# Reworking a Nanobody Against a Cyclophilin-like Domain

The target is a cyclophilin-like domain-containing protein from Oscillospiraceae, and the binder is a nanobody. Residues are numbered sequentially along each chain shown.

Target sequence: MQTIEIIASGQTFTAALNGSKAAQALAAKLPLTITMQELHGNEKYHYFSDTLPADAQRVGTIRAGDLMLYGSDCLVLFYQTFSTAHTYTPLGSITDPSGLAEALGSDRVQVTFRAAEG

Starting nanobody, the first baseline: QVQLVESGGGLVQPGGSLRLSCAASGFTLRRYLVGWFRQDPGKEREFVAALEPDSDDAAYADSVKGRFTISRDNAKNTLYLQMNNPKPEDTAVYYCARPKGIPLGYSPSDFDYWGQGTQVTVSS

Folding the sequences together gives this model.
Amino acid sequence: MQTIEIIASGQTFTAALNGSKAAQALAAKLPLTITMQELHGNEKYHYFSDTLPADAQRVGTIRAGDLMLYGSDCLVLFYQTFSTAHTYTPLGSITDPSGLAEALGSDRVQVTFRAAEG
Amino acid sequence: QVQLVESGGGLVQPGGSLRLSCAASGFTLRRYLVGWFRQDPGKEREFVAALEPDSDDAAYADSVKGRFTISRDNAKNTLYLQMNNPKPEDTAVYYCARPKGIPLGYSPSDFDYWGQGTQVTVSS
Repeated sequence: MQTIEIIASGQTFTAALNGSKAAQALAAKLPLTITMQELHGNEKYHYFSDTLPADAQRVGTIRAGDLMLYGSDCLVLFYQTFSTAHTYTPLGSITDPSGLAEALGSDRVQVTFRAAEG
Repeated sequence: QVQLVESGGGLVQPGGSLRLSCAASGFTLRRYLVGWFRQDPGKEREFVAALEPDSDDAAYADSVKGRFTISRDNAKNTLYLQMNNPKPEDTAVYYCARPKGIPLGYSPSDFDYWGQGTQVTVSS
């Protein structure tokens, strides 16, 4: 629905947010620059101090570039494709995740989320 | 600081019931995946049950499905394991545990914070 930019290590990735209430709440926080923590070699995460309106569901397969909310306050950006039994609220995804894993790296990373220029 | 304290273990007869409690402090229980594990002497800890954050969605080991129920009381910041129809094979030390973030799976290595455990003995 809404197009945003995700910026890490000088590289810009275009993402599409879905129309969910959680995605709208994330969009209301933009522009957002956060330090995301590394987890398991496949995702970066950040806990907000407040909650977003979660609607968690079993997603089955995570795809590289997926943006999800875990619980009600944990933003997760995935950079690998894998199967999961966990529940998430889907927020959107990066349209072309080529180079995302390299831009995010293997450790914590500063990531900027902003609305696309319009 | 994150702390988990199990209680409620003891001796129970087959076919009876027992409820374990895990009091959490230093974090809000409902915001994290939390679970129960158990360990026989001389063996690795094994997964029993877990609750997803902000959800009633639970996962169970096949060996306890239909007999054990995991739940939480958000007001008391406490996790529970209701053990119905326990079998001698359920005899173990039971631990509650929480990862730092999102665990990859339900193996013990995916969890970072552990309680000290509570012994459950099912008489044979």

Everything below, structures and outcomes alike, was computed; no binding was measured in an assay.

## K100L

K100L was tried in CDR3, and binding to the target held steady, per the model. In the baseline, K100 only grazed the target's Y47, and L100 did the same. The change swapped a long, charged side chain for a greasy one, but at a position with so little contact neither property seemed to matter much. The baseline stayed as it was.

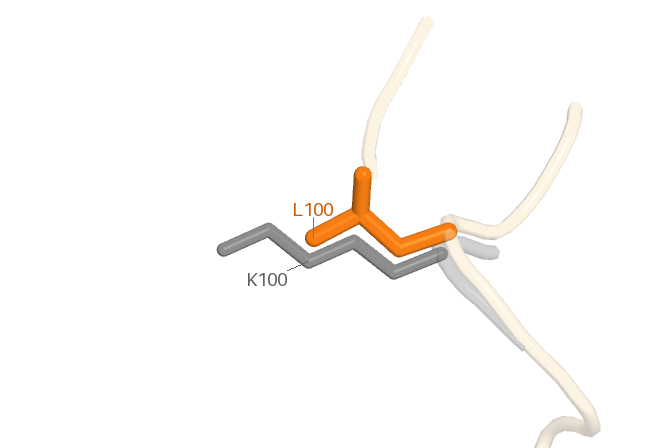
K100L, with the old side chain in gray and the new one in orange; no target residue (blue in these views) is close enough to be drawn. Each close-up shows one of several predicted models, with close polar atoms joined by dashes; some don't hold up in repeat predictions, and the text doesn't count them.

## L33I

Summed up in a word, L33I in CDR1 was worse, by the model's estimate. L33 had made light contact with the target's Y70 and H86. For I33 the model gave no reliable placement, so its contacts cannot be read. Leucine and isoleucine are equally greasy and the same size, so the loss probably reflects side-chain shape rather than polarity. The baseline kept L33.

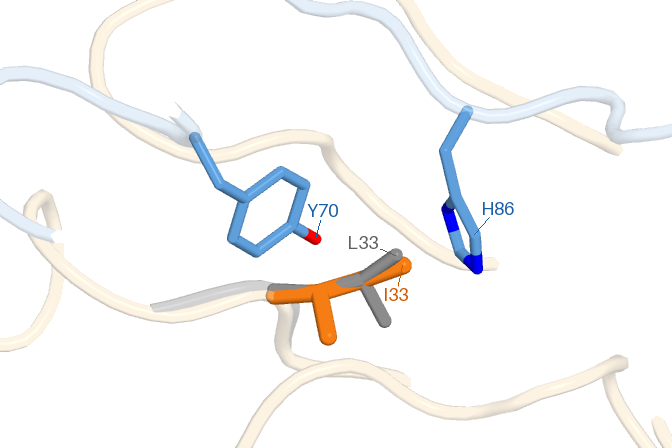
L33I, shown with Y70 and H86 of the target.

## P53I/P103Q

The P53I/P103Q mutant's engagement with the target likely faded. In the baseline, P53 in CDR2 lay against the target's Y70 and G71, while P103 in CDR3 rested on H86 and hydrogen-bonded to it through its backbone. Neither new residue was placed with confidence, so the contacts do not explain the result. Nor can the loss be assigned to one change, since the two were made together. Both prolines stayed in the baseline.

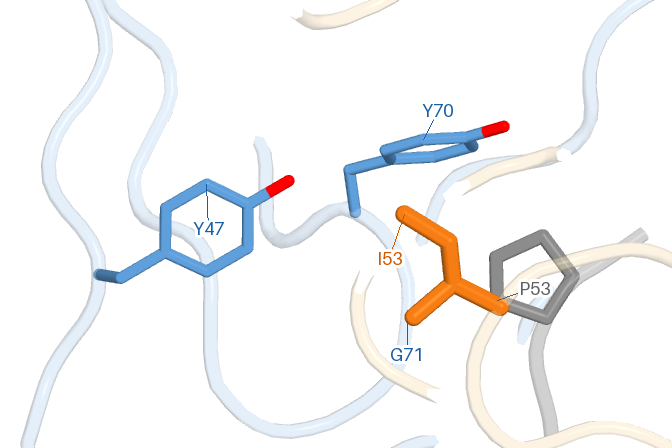
P53I, shown with Y47, Y70 and G71 of the target.

## G101L

Carrying G101L in CDR3, the binder was predicted to bind better than the baseline. G101 had no side chain to offer and only brushed the target's Y47. L101 settled against L39 and Y45, and greasy contact with these residues is a plausible source of the gain. It came despite two losses elsewhere: R31's hydrogen bond to S72 and D57's salt bridge with R58. This mutant became the new baseline.

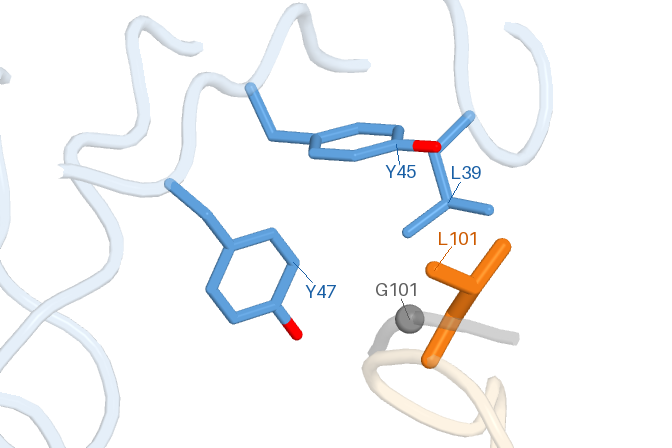
G101L, shown with L39, Y45 and Y47 of the target.

## R31T

With R31T introduced in CDR1, the model's verdict for binding was impairment. In this baseline R31 made only slight contact with the target's T51 and S72, and T31 kept just the touch on S72. The binder's D57 even regained its salt bridge with R58, yet that did not rescue the mutant. One likely reason is charge: threonine is short and neutral, whereas arginine is positive and had paired with the target's acidic D73 in the starting design. R31 stayed.

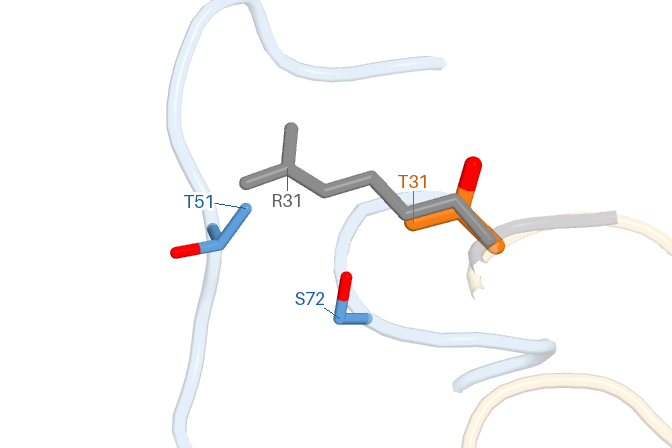
R31T, shown with T51 and S72 of the target.

## E52Y/L101Y

E52Y/L101Y was tried, and binding to the target dropped sharply, per the model. E52 in CDR2 had been busy, with side-chain hydrogen bonds to H86 and to the backbone of T87, and close contact with both residues. L101 had rested on L39 and Y45. Neither tyrosine could be placed reliably. Replacing an acidic side chain with a bulky aromatic one probably sacrificed E52's polar contacts, but the pair does not show how much each change cost. The baseline was unchanged.

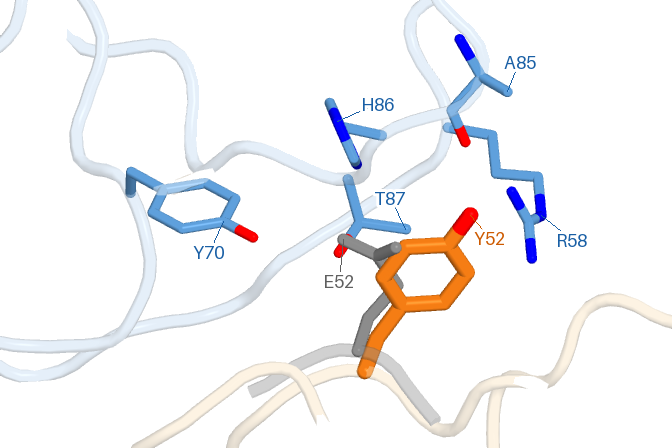
E52Y, laid onto the earlier design's pose and shown with R58, Y70, A85, H86 and T87 of the target.

## I102V/G105R

In a word, the I102V/G105R mutant was worse, as modelled. I102 in CDR3 had touched the target's L39 and Y70 and formed a backbone hydrogen bond to H40. V102 kept the bond and the contact with Y70 but lost L39, as might be expected of a smaller side chain. At position 105, neither glycine nor arginine held a steady contact. L104 gained contact with F82, without saving the mutant. The two changes cannot be separated, and the baseline kept I102 and G105.

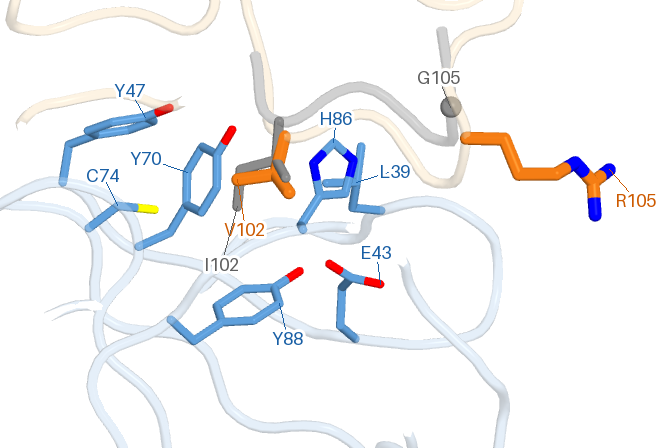
I102V and G105R, shown with L39, E43, Y47, Y70, C74, H86 and Y88 of the target.

## D57S

The D57S mutant's engagement with the target likely remained steady. In the baseline, D57 in CDR2 leaned on the target's T87. S57 gave up that contact and hydrogen-bonded to R58 instead. One modest interaction seems to have replaced another, which would fit the even result. The baseline kept D57.

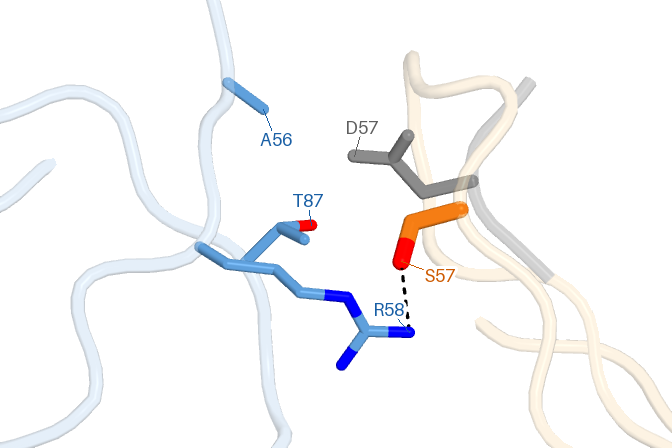
D57S, shown with A56, R58 and T87 of the target.

## P103V/L104N

Carrying P103V/L104N in CDR3, the binder was predicted to bind far better than the baseline. On paper there were losses: P103 and L104 had each made a backbone hydrogen bond, to H86 and H40 respectively, and I102 lost its own to H40. V103 only skimmed L39 and H86. In return, N104 hydrogen-bonded to the target's E43, a polar partner that suits asparagine better than leucine. R31 recovered its hydrogen bond to S72, L101 moved from Y45 to Y47, and I102 took up contact with Y45. How the credit divides between the two changes is unknown. This mutant became the new baseline.

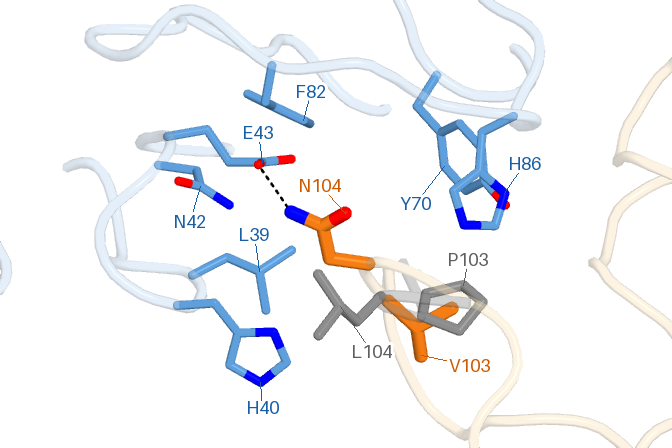
P103V and L104N, shown with L39, H40, N42, E43, Y70, F82 and H86 of the target.

## D54N/D57S

With D54N/D57S introduced in CDR2, the model's verdict was impairment. D54 had lain against the target's G71 and hydrogen-bonded to both the side chain and the backbone of S72; N54 kept only the side-chain bond. S57 again exchanged contact with T87 for a hydrogen bond to R58. R31 also lost its salt bridge with D73. Because D57S alone had been neutral, D54N is the likelier culprit, though that earlier test used a different baseline. Both aspartates stayed.

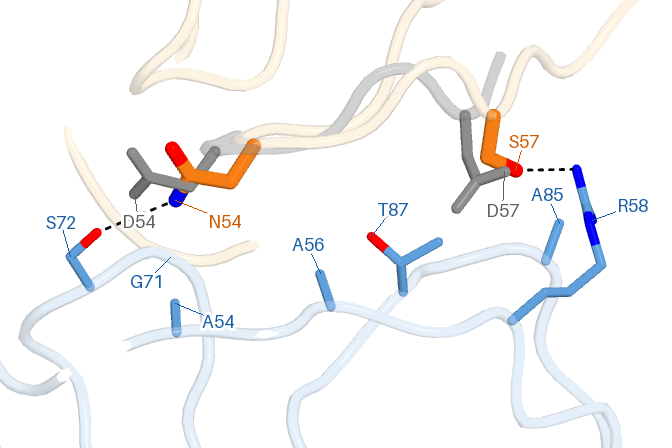
D54N and D57S, shown with A54, A56, R58, G71, S72, A85 and T87 of the target.

## L33P/G105V

L33P/G105V was tried, and binding to the target dropped by a wide margin, per the model. L33 had touched Y70 and H86 lightly, and G105 now made a backbone hydrogen bond to H86. Neither replacement was placed with confidence, so the contacts leave the cause open. Proline is rigid and may have disturbed CDR1, but valine changed at the same time. The baseline was unchanged.

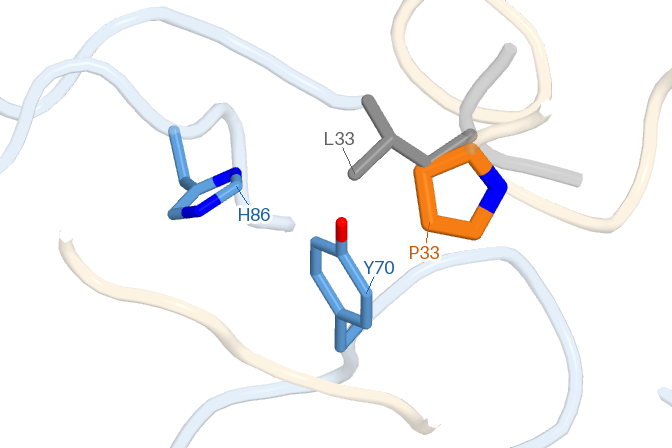
L33P, shown with Y70 and H86 of the target.

## I102L/V103H

In a word, the I102L/V103H mutant was much worse, by prediction. I102 had nestled among L39, Y45, Y70 and C74, with a backbone hydrogen bond to Y47. L102 lost both Y45 and that bond. H103 gained a backbone hydrogen bond to H86, while R31 lost its bond to S72. Leucine is as greasy as isoleucine, so shape may matter here, but the histidine could also have contributed. The baseline kept I102 and V103.

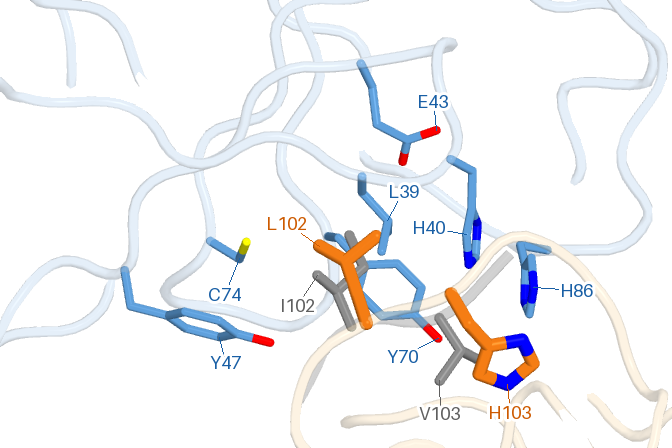
I102L and V103H, shown with L39, H40, E43, Y47, Y70, C74 and H86 of the target.

## L101R/G105P

The L101R/G105P mutant's engagement with the target likely faded badly. R101 traded L101's contact with Y47 for contact with L39 and Y45, and P105 lost the backbone hydrogen bond to H86. N104 gained contact with H86, but R31 lost its bond to S72, and I102 lost Y45 and C74. A charged side chain probably sits poorly in this greasy, aromatic area, though the proline may share the blame. The baseline was unchanged.

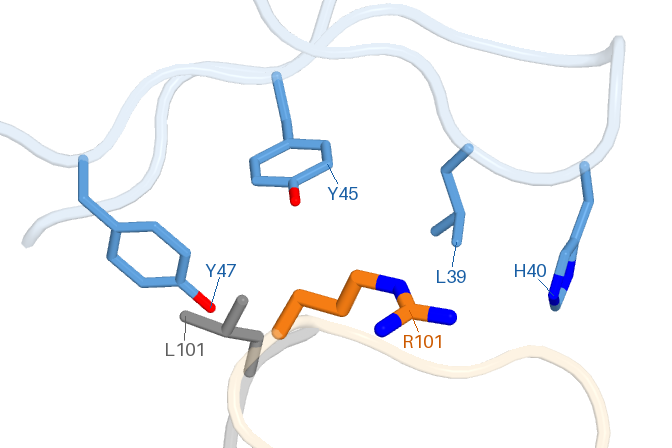
L101R, shown with L39, H40, Y45 and Y47 of the target.

## L33Y/D54Y

Carrying L33Y/D54Y, the binder was predicted to bind far worse than the baseline. D54 had supplied its contact with G71 and its hydrogen bonds to S72, and L33 its light touch on Y70 and H86. Neither tyrosine was placed reliably. Tyrosine is much larger than aspartate and carries no negative charge, so the bonds to S72 were probably hard to replace. The pair does not separate the two effects. The baseline kept L33 and D54.

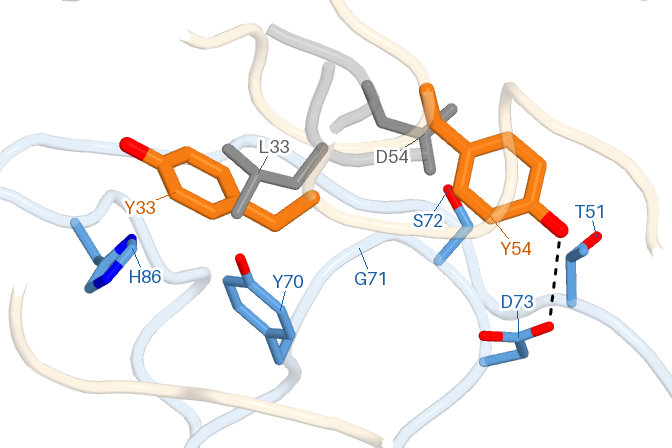
L33Y and D54Y, shown with T51, Y70, G71, S72, D73 and H86 of the target.

## D57F/N104Y

With D57F/N104Y introduced, the model's verdict was improvement. D57 had touched only T87; F57 spread over the target's Q57, R58 and T87. Y104 gave up N104's hydrogen bond to E43 but rested on H40 and F82 and made a backbone hydrogen bond to H86, while G105 lost its own. The larger aromatic surfaces plausibly account for the gain, in shares that cannot be told apart. This mutant became the baseline, and it was the best design overall, predicted to bind far better than the start.

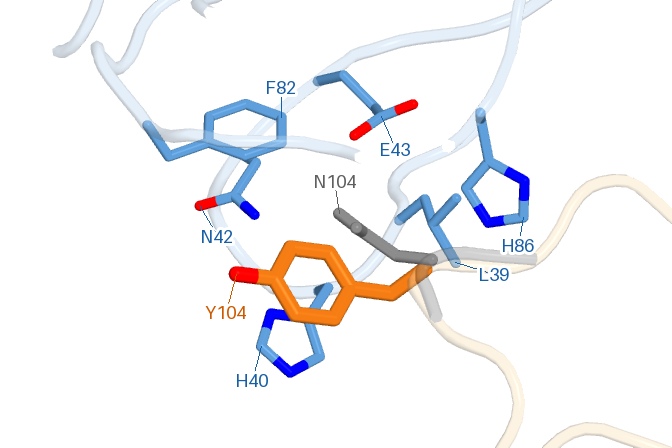
N104Y, shown with L39, H40, N42, E43, F82 and H86 of the target.

Final nanobody: QVQLVESGGGLVQPGGSLRLSCAASGFTLRRYLVGWFRQDPGKEREFVAALEPDSDFAAYADSVKGRFTISRDNAKNTLYLQMNNPKPEDTAVYYCARPKLIVYGYSPSDFDYWGQGTQVTVSS

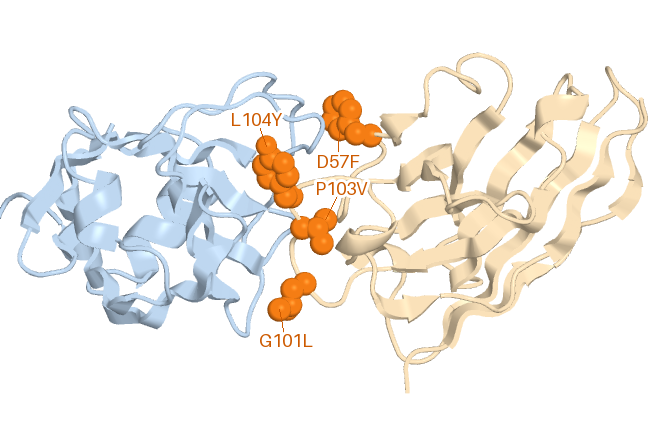
The whole final complex, with the target in pale blue, the binder in pale orange, and the side chains that differ from the start as orange spheres.

## What This Target Wants From a Binder

The predictions favor a greasy centre in CDR3. Leucine at 101 was a clear gain over glycine, while tyrosine and arginine there appeared only in losing pairs. Isoleucine at 102 meets L39, Y45, Y70 and C74; valine and leucine also lost, each alongside another change.

Beside it, valine at 103 and first asparagine, then tyrosine at 104 arrived in improving pairs, so their separate worth is unproven. Position 104 may accept either a polar partner for E43 or an aromatic one for H40 and F82.

Around this centre, the predictions favor charge and polarity. R31 faces S72 and D73, and losing it alone was costly. E52 serves H86 and T87, and D54 serves S72; replacements at both fell in losing pairs, so keeping the acids is the cautious choice.

L33 is best left alone: even isoleucine hurt. P53 and G105 also look worth keeping, on weaker evidence, because every change there came with another. Positions 57 and 100 seem more forgiving. Serine at 57 was neutral by itself, phenylalanine there belonged to an improving pair, and leucine at 100 changed little.